# Tuning a helical minibinder against a Finegoldia protein

The target was a putative DNA repair protein from Finegoldia, possibly a single domain of it.

Target sequence: MKLKELELVVRDTVIKYDGREKVIDNFLIESTKKQHNKPEAFEKLLFNYFSLFKDEKERLISILLDTKNKIIGIDLVSIGTLNSSLVHPRELFRKAILAGANSIIIAHNHPSNSTEPSSADIAMAKRLEKCGDILGIPLLDSLIIAFDSTPEKKGRLLSMRQNQDF

Starting binder sequence: SRRRRRALREVARLYRTVRRKYKRGELTPEEIRRYKREAIAIFRRSGDPRLLEYAEEDADEVDDDDEEALIEFFIYVILALLLAEEDDD

The two are predicted to dock like this:
């Protein structure tokens, strides 16, 4: 089944994914039918989501997955310059565990046209990996989204796992 | 510290049991009380009075019929132990 197009709703970040409306105001609990077994499976979702914003800010989201790698929730973790002190592992994992997630993926954008991970990006991924391993919710990957400088603003995605950053 | 790393392993093992029962809806008020006491005993053996004080305060806020609060309690105490180890490095 093809994914439905993401739908923009004002500042509350409502996403329509897999034919259903989702609200990303810190918490969304619904399952999709699509299995997301590799980083490229997230491209349509992430390019559509991160293209909604014109404010040149970094946004970090957490994607909650079930045992079959289907998306069951999406959480907006932070807005603004990304660093590990702005991410609250307790709240992130509380939402994941209470939603019944098996694993998570995090994703964030670079307003520049570069997907190159910063030292802060690497430190955050490593910290969340440690927390996830002990809590039984492994961090499967950290994905970085950027758009090129062409008029089409083509999306690019880097998997930090595939790039061996963590 | 070796005592904190041991405490972290013990609390994590207890938490896996609690989480399994929570997902199945099998937690009873008696078990909620017991798991809180077991977690506190682990913290007492860790030898860190400040972490023990925080854990006891958090446990006092978990009602016997509130299984979600028990899960939140375990998340907070596990991450407190884990982050305390990071500060020691």
């Amino acid at each position: 089944m093809k994914l439905k197009e993401l739908e923009l709703v004002v500042r509350d970040t409502v996403i329509k994914y897999d034919g259903r409306e989702k609200v990303i105001d810190n918490f969304l609990i619904e399952s999709t039918k699509k299995q997301h077994n590799k980083p490229e499976a997230f491209e349509k979702l992430l390019f559509n989501y991160f293209s909604l914003f014109k404010d040149e800010k970094e946004r970090l989201i957490s994607i909650l997955l079930d045992t079959k790698n289907k998306i069951i929730g999406i959480d907006l973790v932070s807005i603004g310059t990304l660093n590990s002190s702005l991410v609250h592992p307790r709240e992130l994992f509380r939402k994941a565990i209470l939603a019944g997630a098996n694993s998570i993926i995090i994703a964030h954008n670079h307003p520049s046209n570069s997907t190159e991970p910063s030292s802060a990006d690497i430190a955050m991924a490593k910290r969340l990996e440690k927390c996830g391993d002990i809590l039984g919710i492994p961090l499967l990957d950290s994905l970085i989204i950027a758009f090129d400088s062409t008029p089409e603003k083509k999306g690019r995605l880097l998997s930090m796992r595939q790039n061996q950053d963590f | 510290s070796r005592r904190r790393r041991r405490a972290l392993r013990e609390v994590a093992r207890l938490y896996r049991t609690v989480r399994r029962k929570y997902k199945r809806g099998e937690l009873t008020p008696e078990e909620i009380r017991r798991y809180k006491r077991e977690a506190i005993a682990i913290f007492r053996r860790s030898g860190d009075p400040r972490l023990l004080e925080y854990a006891e305060e958090d446990a006092d806020e978990v009602d016997d019929d509130d299984e979600e609060a028990l899960i939140e309690f375990f998340i907070y105490v596990i991450l407190a132990l884990l982050l305390a180890e990071e500060d020691d490095d």

The site lay across two target helices and their adjoining loops. It combined nonpolar residues, including Ile97, Leu98, Ile134 and Leu135, with the basic side chains of Arg90, Arg94, Arg127 and Lys130. The 89-residue starting binder met this surface with helices 1 and 4.

All structures and binding outcomes here are predictions, with no experimental measurements behind them. Each variant was made from, and compared with, the best design so far, called the reference. All mutations were in the binder.

## Variant 1: L8I, Y76K, L82M

In the starting binder, Leu8 of helix 1 touched target Ile134. On helix 4, Tyr76 lay against target Arg90, and Leu82 against target Lys130, Cys131 and Ile134. In the L8I, Y76K, L82M variant, predicted recognition of the target was poorer.

The binder could not be placed reliably, so its new contacts were unknown. A lysine near target Arg90 may have been repelled, but either leucine replacement could also have disturbed the fit.

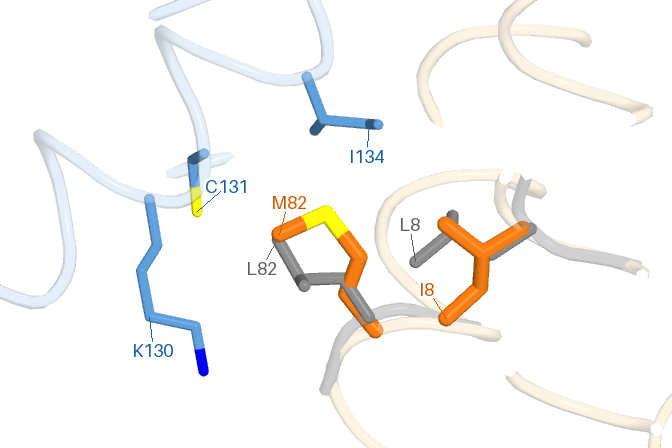
L82M and L8I, laid onto the reference pose near target Lys130, Cys131 and Ile134, with old side chains gray, new ones orange and target residues blue. Here and below, any dashes link polar atoms that lie close in one sampled model; the text goes by what most predictions agree on, which may be fewer bonds.

## Variant 2: Y15F, I71E, E86D

Binder Tyr15 contacted target Leu135, Ile71 contacted target Leu98, and Glu86 formed a salt bridge with target Arg127. For the Y15F, I71E, E86D variant, predicted affinity fell relative to the reference.

No dependable binding geometry emerged. Placing a carboxylate against a leucine was a plausible cost, although it could not be separated from the lost hydroxyl or the shortened acid.

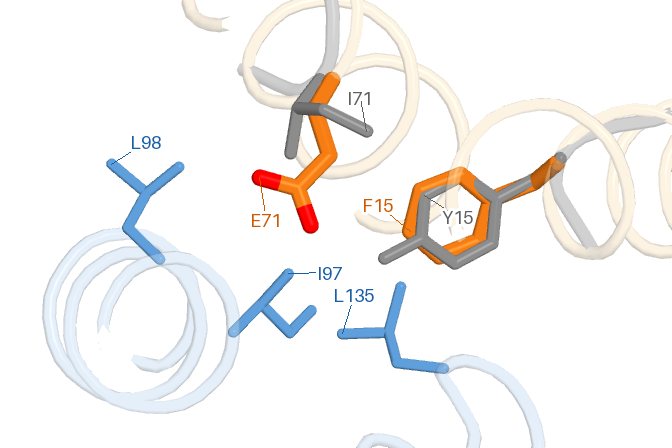
I71E and Y15F, laid onto the reference pose near target Ile97, Leu98 and Leu135.

## Variant 3: Y22A, I75V, L79A

Binder Tyr22 rested on target Leu98. In the middle of helix 4, Ile75 touched target Arg94, Ile97 and Leu135, while Leu79 touched target Pro89, Arg90, Cys131 and Leu135. With Y22A, I75V and L79A, modelled binding got worse.

The arrangement of the complex became uncertain. All three mutations shrank side chains, which probably left too little nonpolar surface against the target.

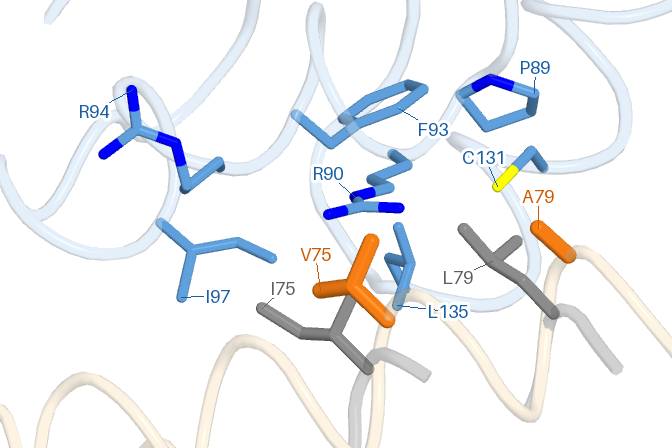
I75V and L79A with target Pro89, Arg90, Phe93, Arg94, Ile97, Cys131 and Leu135.

## Variant 4: Y15H, E68D, E86F

Binder Tyr15 and Glu68 lay against target Leu135 and Leu98, respectively, and Glu86 paired with target Arg127. The binder with Y15H, E68D and E86F was predicted to bind more weakly than the reference.

Its position on the target was unresolved. Phenylalanine cannot form a salt bridge, and the other replacements were smaller than the originals, so any of the three might have contributed.

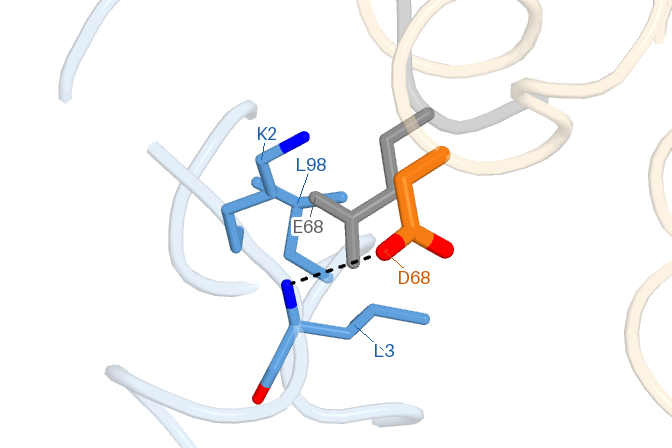
E68D with target Lys2, Leu3 and Leu98.

## Variant 5: A12K, I75T

Ala12 of binder helix 1 touched target Ile134, and Ile75 sat among target Arg94, Ile97 and Leu135. For this binder, A12K with I75T hindered predicted binding.

Again there was no trustworthy geometry to inspect. Both mutations brought polar groups to largely nonpolar contacts, where shedding water would probably be costly.

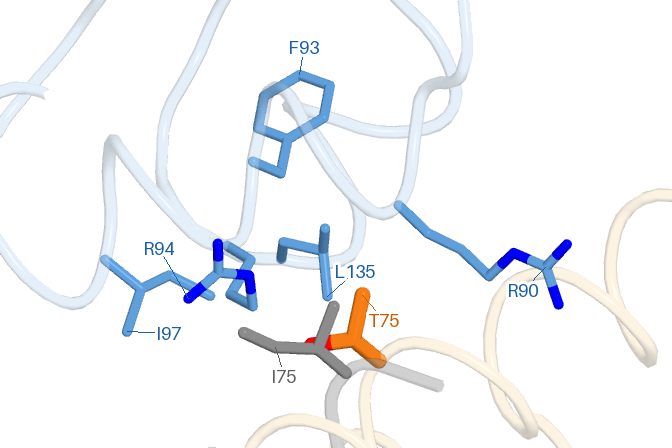
I75T with target Arg90, Phe93, Arg94, Ile97 and Leu135.

## Variant 6: A12V

The reference was still the starting binder, whose Ala12 offered a methyl group to target Ile134. The effect of A12V on predicted binding was a large improvement, and this variant became the reference.

Val12 touched the same isoleucine. Its two extra carbons probably filled the space more snugly, without the charge that lysine had brought. In this model, binder Glu86 paired with target Lys130 instead of Arg127, and binder Arg19 bonded to the backbone of target Leu135 and Gly136 instead of Ala101 and Gly136.

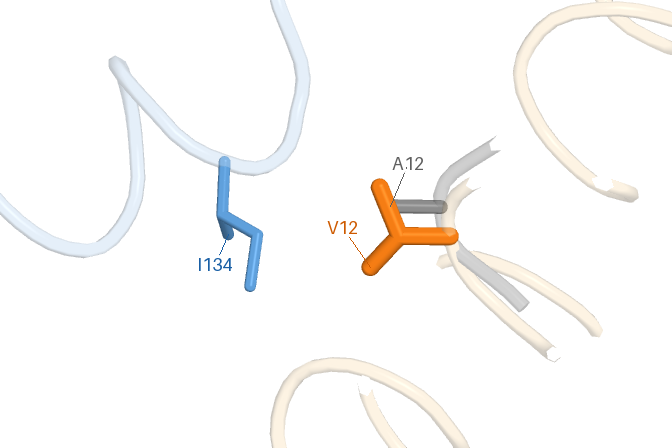
A12V with target Ile134.

## Variant 7: L79F, E86D

Binder Leu79 sat among target Pro89, Arg90, Cys131 and Leu135, and Glu86 bridged to target Lys130. In the L79F, E86D variant, predicted recognition was poorer.

Phe79 kept the same neighbors, but Asp86 made no lasting contact. Binder Leu8 and Ile78 lost target Ile134, and binder Ile75 lost target Leu135, although binder Arg16 gained hydrogen bonds to the backbone of target Asp133 and Ile134. The ring may have wedged the surfaces apart, while aspartate may have been too short to reach the lysine.

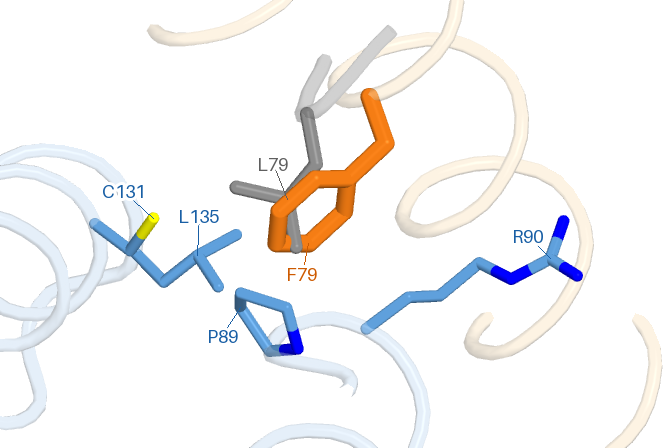
L79F with target Pro89, Arg90, Cys131 and Leu135.

## Variant 8: L8I, V12I, R19I

On binder helix 1, Leu8 and Val12 touched target Ile134, and Arg19 hydrogen-bonded to the backbone of target Leu135 and Gly136. For the L8I, V12I, R19I variant, computed affinity fell sharply.

Ile12 still met target Ile134, but Ile8 had no stable partner and Ile19 only grazed target Ile97. Binder Ile78 and Leu83 also parted from target Ile134 and Arg127, respectively. An isoleucine side chain cannot replace arginine's hydrogen bonds, which was a likely cost, though not one tested alone.

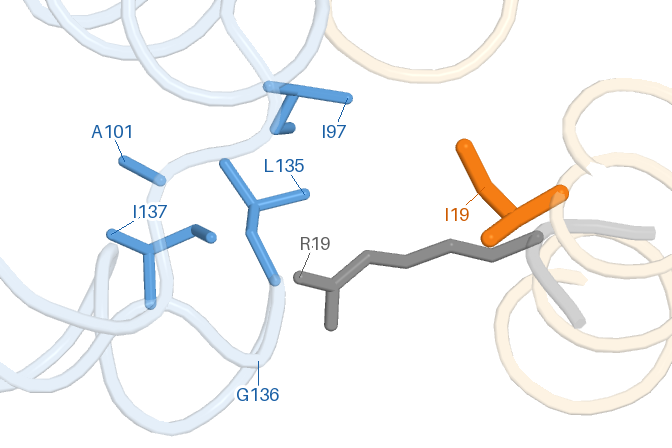
R19I with target Ile97, Ala101, Leu135, Gly136 and Ile137.

## Variant 9: R16W

Arg16 of binder helix 1 made only glancing contact with target Ile134. When it came to R16W, modelled binding got much worse.

Trp16 lay against target Leu135 and Gly136, so the contacts did not explain the decline. Added contact was no guarantee of better predicted binding.

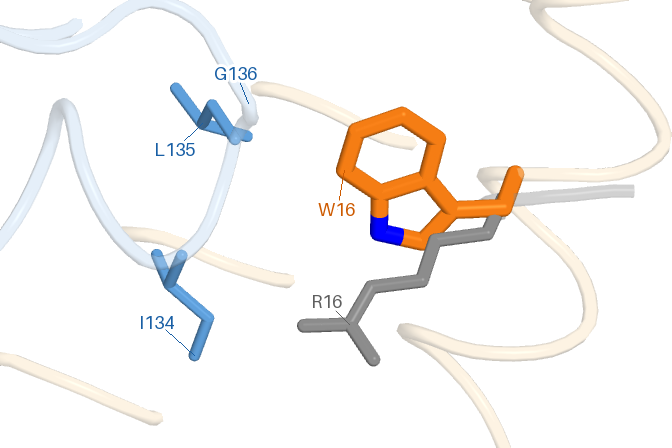
R16W with target Ile134, Leu135 and Gly136.

## Variant 10: E72V, Y76K, L79F

On binder helix 4, Glu72 lay along target Arg94 and formed a salt bridge with it, Tyr76 touched target Arg90, and Leu79 contacted both target helices. The binder with E72V, Y76K and L79F was predicted to bind far more weakly than the reference.

Val72 still touched target Arg94 but lacked the salt bridge, and Lys76 scarcely met the like-charged target Arg90. Phe79 kept its neighbors, yet binder Leu8, Ile75 and Ile78 lost the same contacts as in variant 7. That repetition suggested crowding by the ring, perhaps compounded here by less favorable charges.

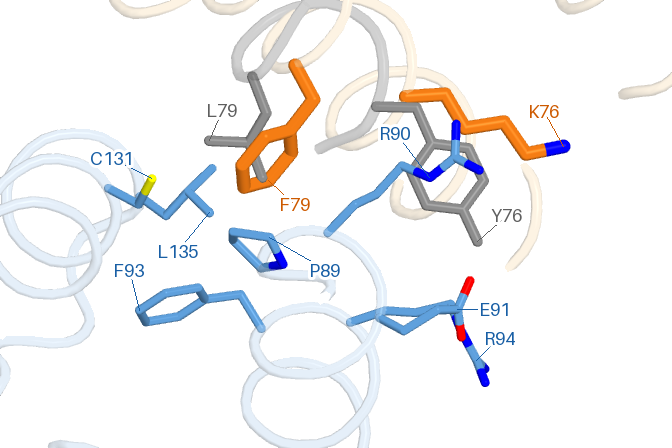
L79F and Y76K with target Pro89, Arg90, Glu91, Phe93, Arg94, Cys131 and Leu135.

## Variant 11: E72D, Y76G

Binder Glu72 paired with target Arg94, and the ring of Tyr76 rested on target Arg90. For this binder, E72D with Y76G helped predicted binding, and both mutations were carried forward.

Asp72 still touched target Arg94 but now formed its salt bridge with target Arg90, which Gly76 hardly contacted. That arginine also gained a hydrogen bond from Tyr54 and a salt bridge from Asp58, both on binder helix 3, and a contact with binder Ile75. Removing the ring may have let the arginine reach these partners, but the two mutations were not tested separately.

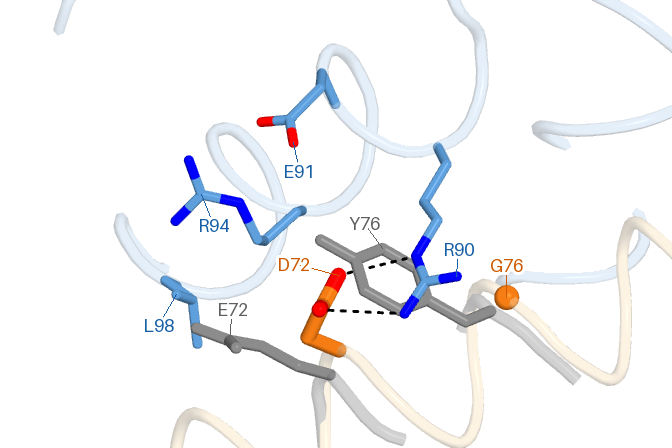
E72D and Y76G with target Arg90, Glu91, Arg94 and Leu98.

## Variant 12: Y22F, D58E, I78V

Binder Tyr22 touched target Leu98, Asp58 paired with target Arg90, and Ile78 lay against target Ile134 and Leu135. The effect of Y22F, D58E and I78V on predicted binding was an improvement, and all three entered the reference.

Each new residue kept its predecessor's partners, while binder Ile71 lost contact with target Leu98. The contacts therefore offered no clear explanation. The longer glutamate may have reached the arginine more comfortably, but no single mutation could be credited.

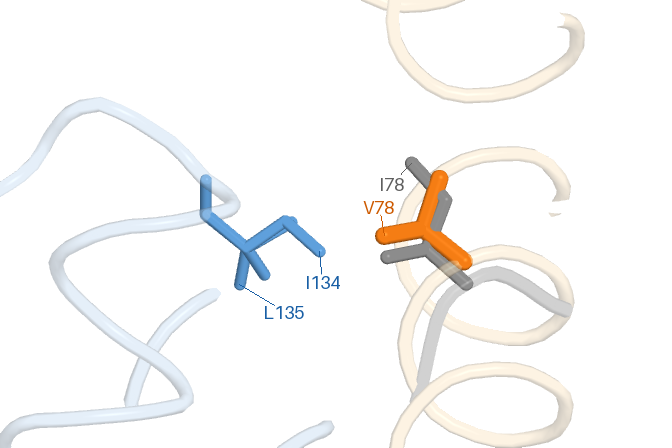
I78V with target Ile134 and Leu135.

## Variant 13: E86R

Near the end of binder helix 4, Glu86 lay against target Lys130 and formed a salt bridge with it. In the E86R variant, predicted recognition was far poorer.

Arg86 found no persistent partner. Reversing the charge probably turned attraction into repulsion, consistent with the poorer predictions for the combinations that had shortened or removed this acid.

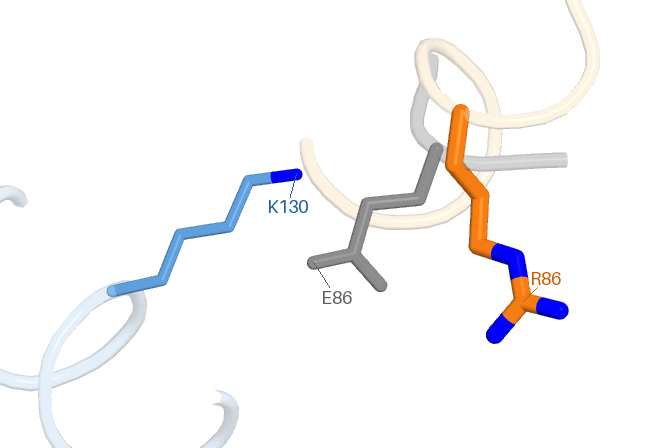
E86R with target Lys130.

## Variant 14: L8F

Binder Leu8 contacted target Ile134. For the L8F variant, computed affinity stayed about level, and the reference was retained.

Phe8 touched the same isoleucine, while binder Arg19 lost its hydrogen bond to the backbone of target Leu135. The position seemed to have room for a ring without profiting from it.

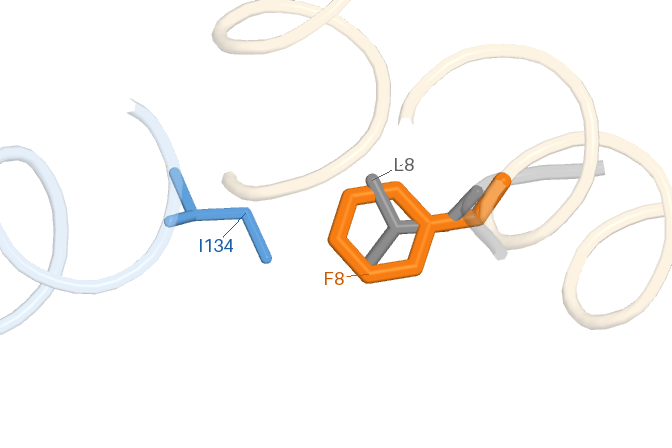
L8F with target Ile134.

## Variant 15: F73Y

Phe73 of binder helix 4 only brushed target Arg90. With F73Y, modelled binding stayed about where it was, and the mutation was not carried forward.

Tyr73 was just as peripheral, so its hydroxyl presumably added little to the interface.

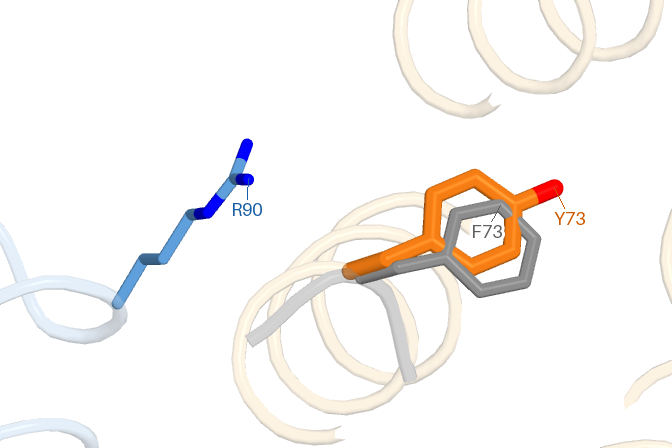
F73Y with target Arg90.

## The final design and what the target favors

The best design was variant 12, carrying A12V, Y22F, D58E, E72D, Y76G and I78V. It was predicted to bind far better than the starting binder, and its interface was modelled with confidence.

Final binder sequence: SRRRRRALREVVRLYRTVRRKFKRGELTPEEIRRYKREAIAIFRRSGDPRLLEYAEEEADEVDDDDEEALIDFFIGVVLALLLAEEDDD

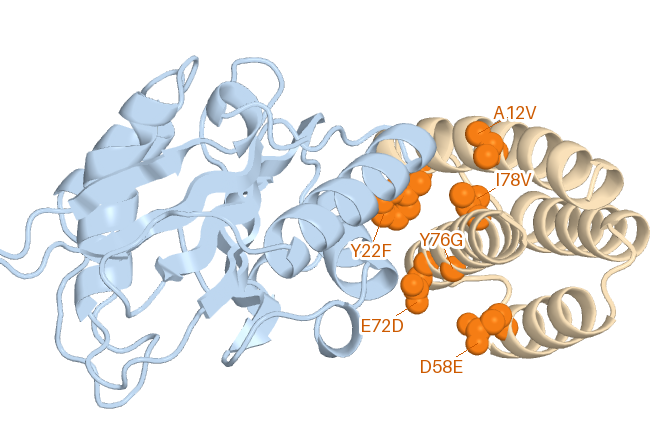
The final complex, with the target pale blue, the binder pale orange and the side chains that differ from the start as orange spheres.

The predictions favored medium-sized aliphatic side chains around target Ile134 and Leu135, supplied by binder Leu8, Val12, Ile75, Val78, Leu79 and Leu82. Valine at position 12 gave the only gain traced to a single mutation. Binder Tyr15 and Phe22 added aromatic contacts with target Leu135 and Leu98, respectively, while Tyr15 and Arg19 hydrogen-bonded to the target backbone.

Opposite the target's basic residues, the predictions favored acids of suitable reach. Binder Glu86 paired with target Lys130, and binder Glu58 and Asp72 joined Tyr54 around target Arg90, with glycine at binder position 76 apparently leaving room.

The clearest things to avoid in the binder were arginine at position 86 and tryptophan at 16. Less certainly, because these changes came in combinations, the predictions disfavored lysine at 12 or 76, polar replacements at 71 or 75, loss of Arg19, and either alanine or phenylalanine in place of Leu79.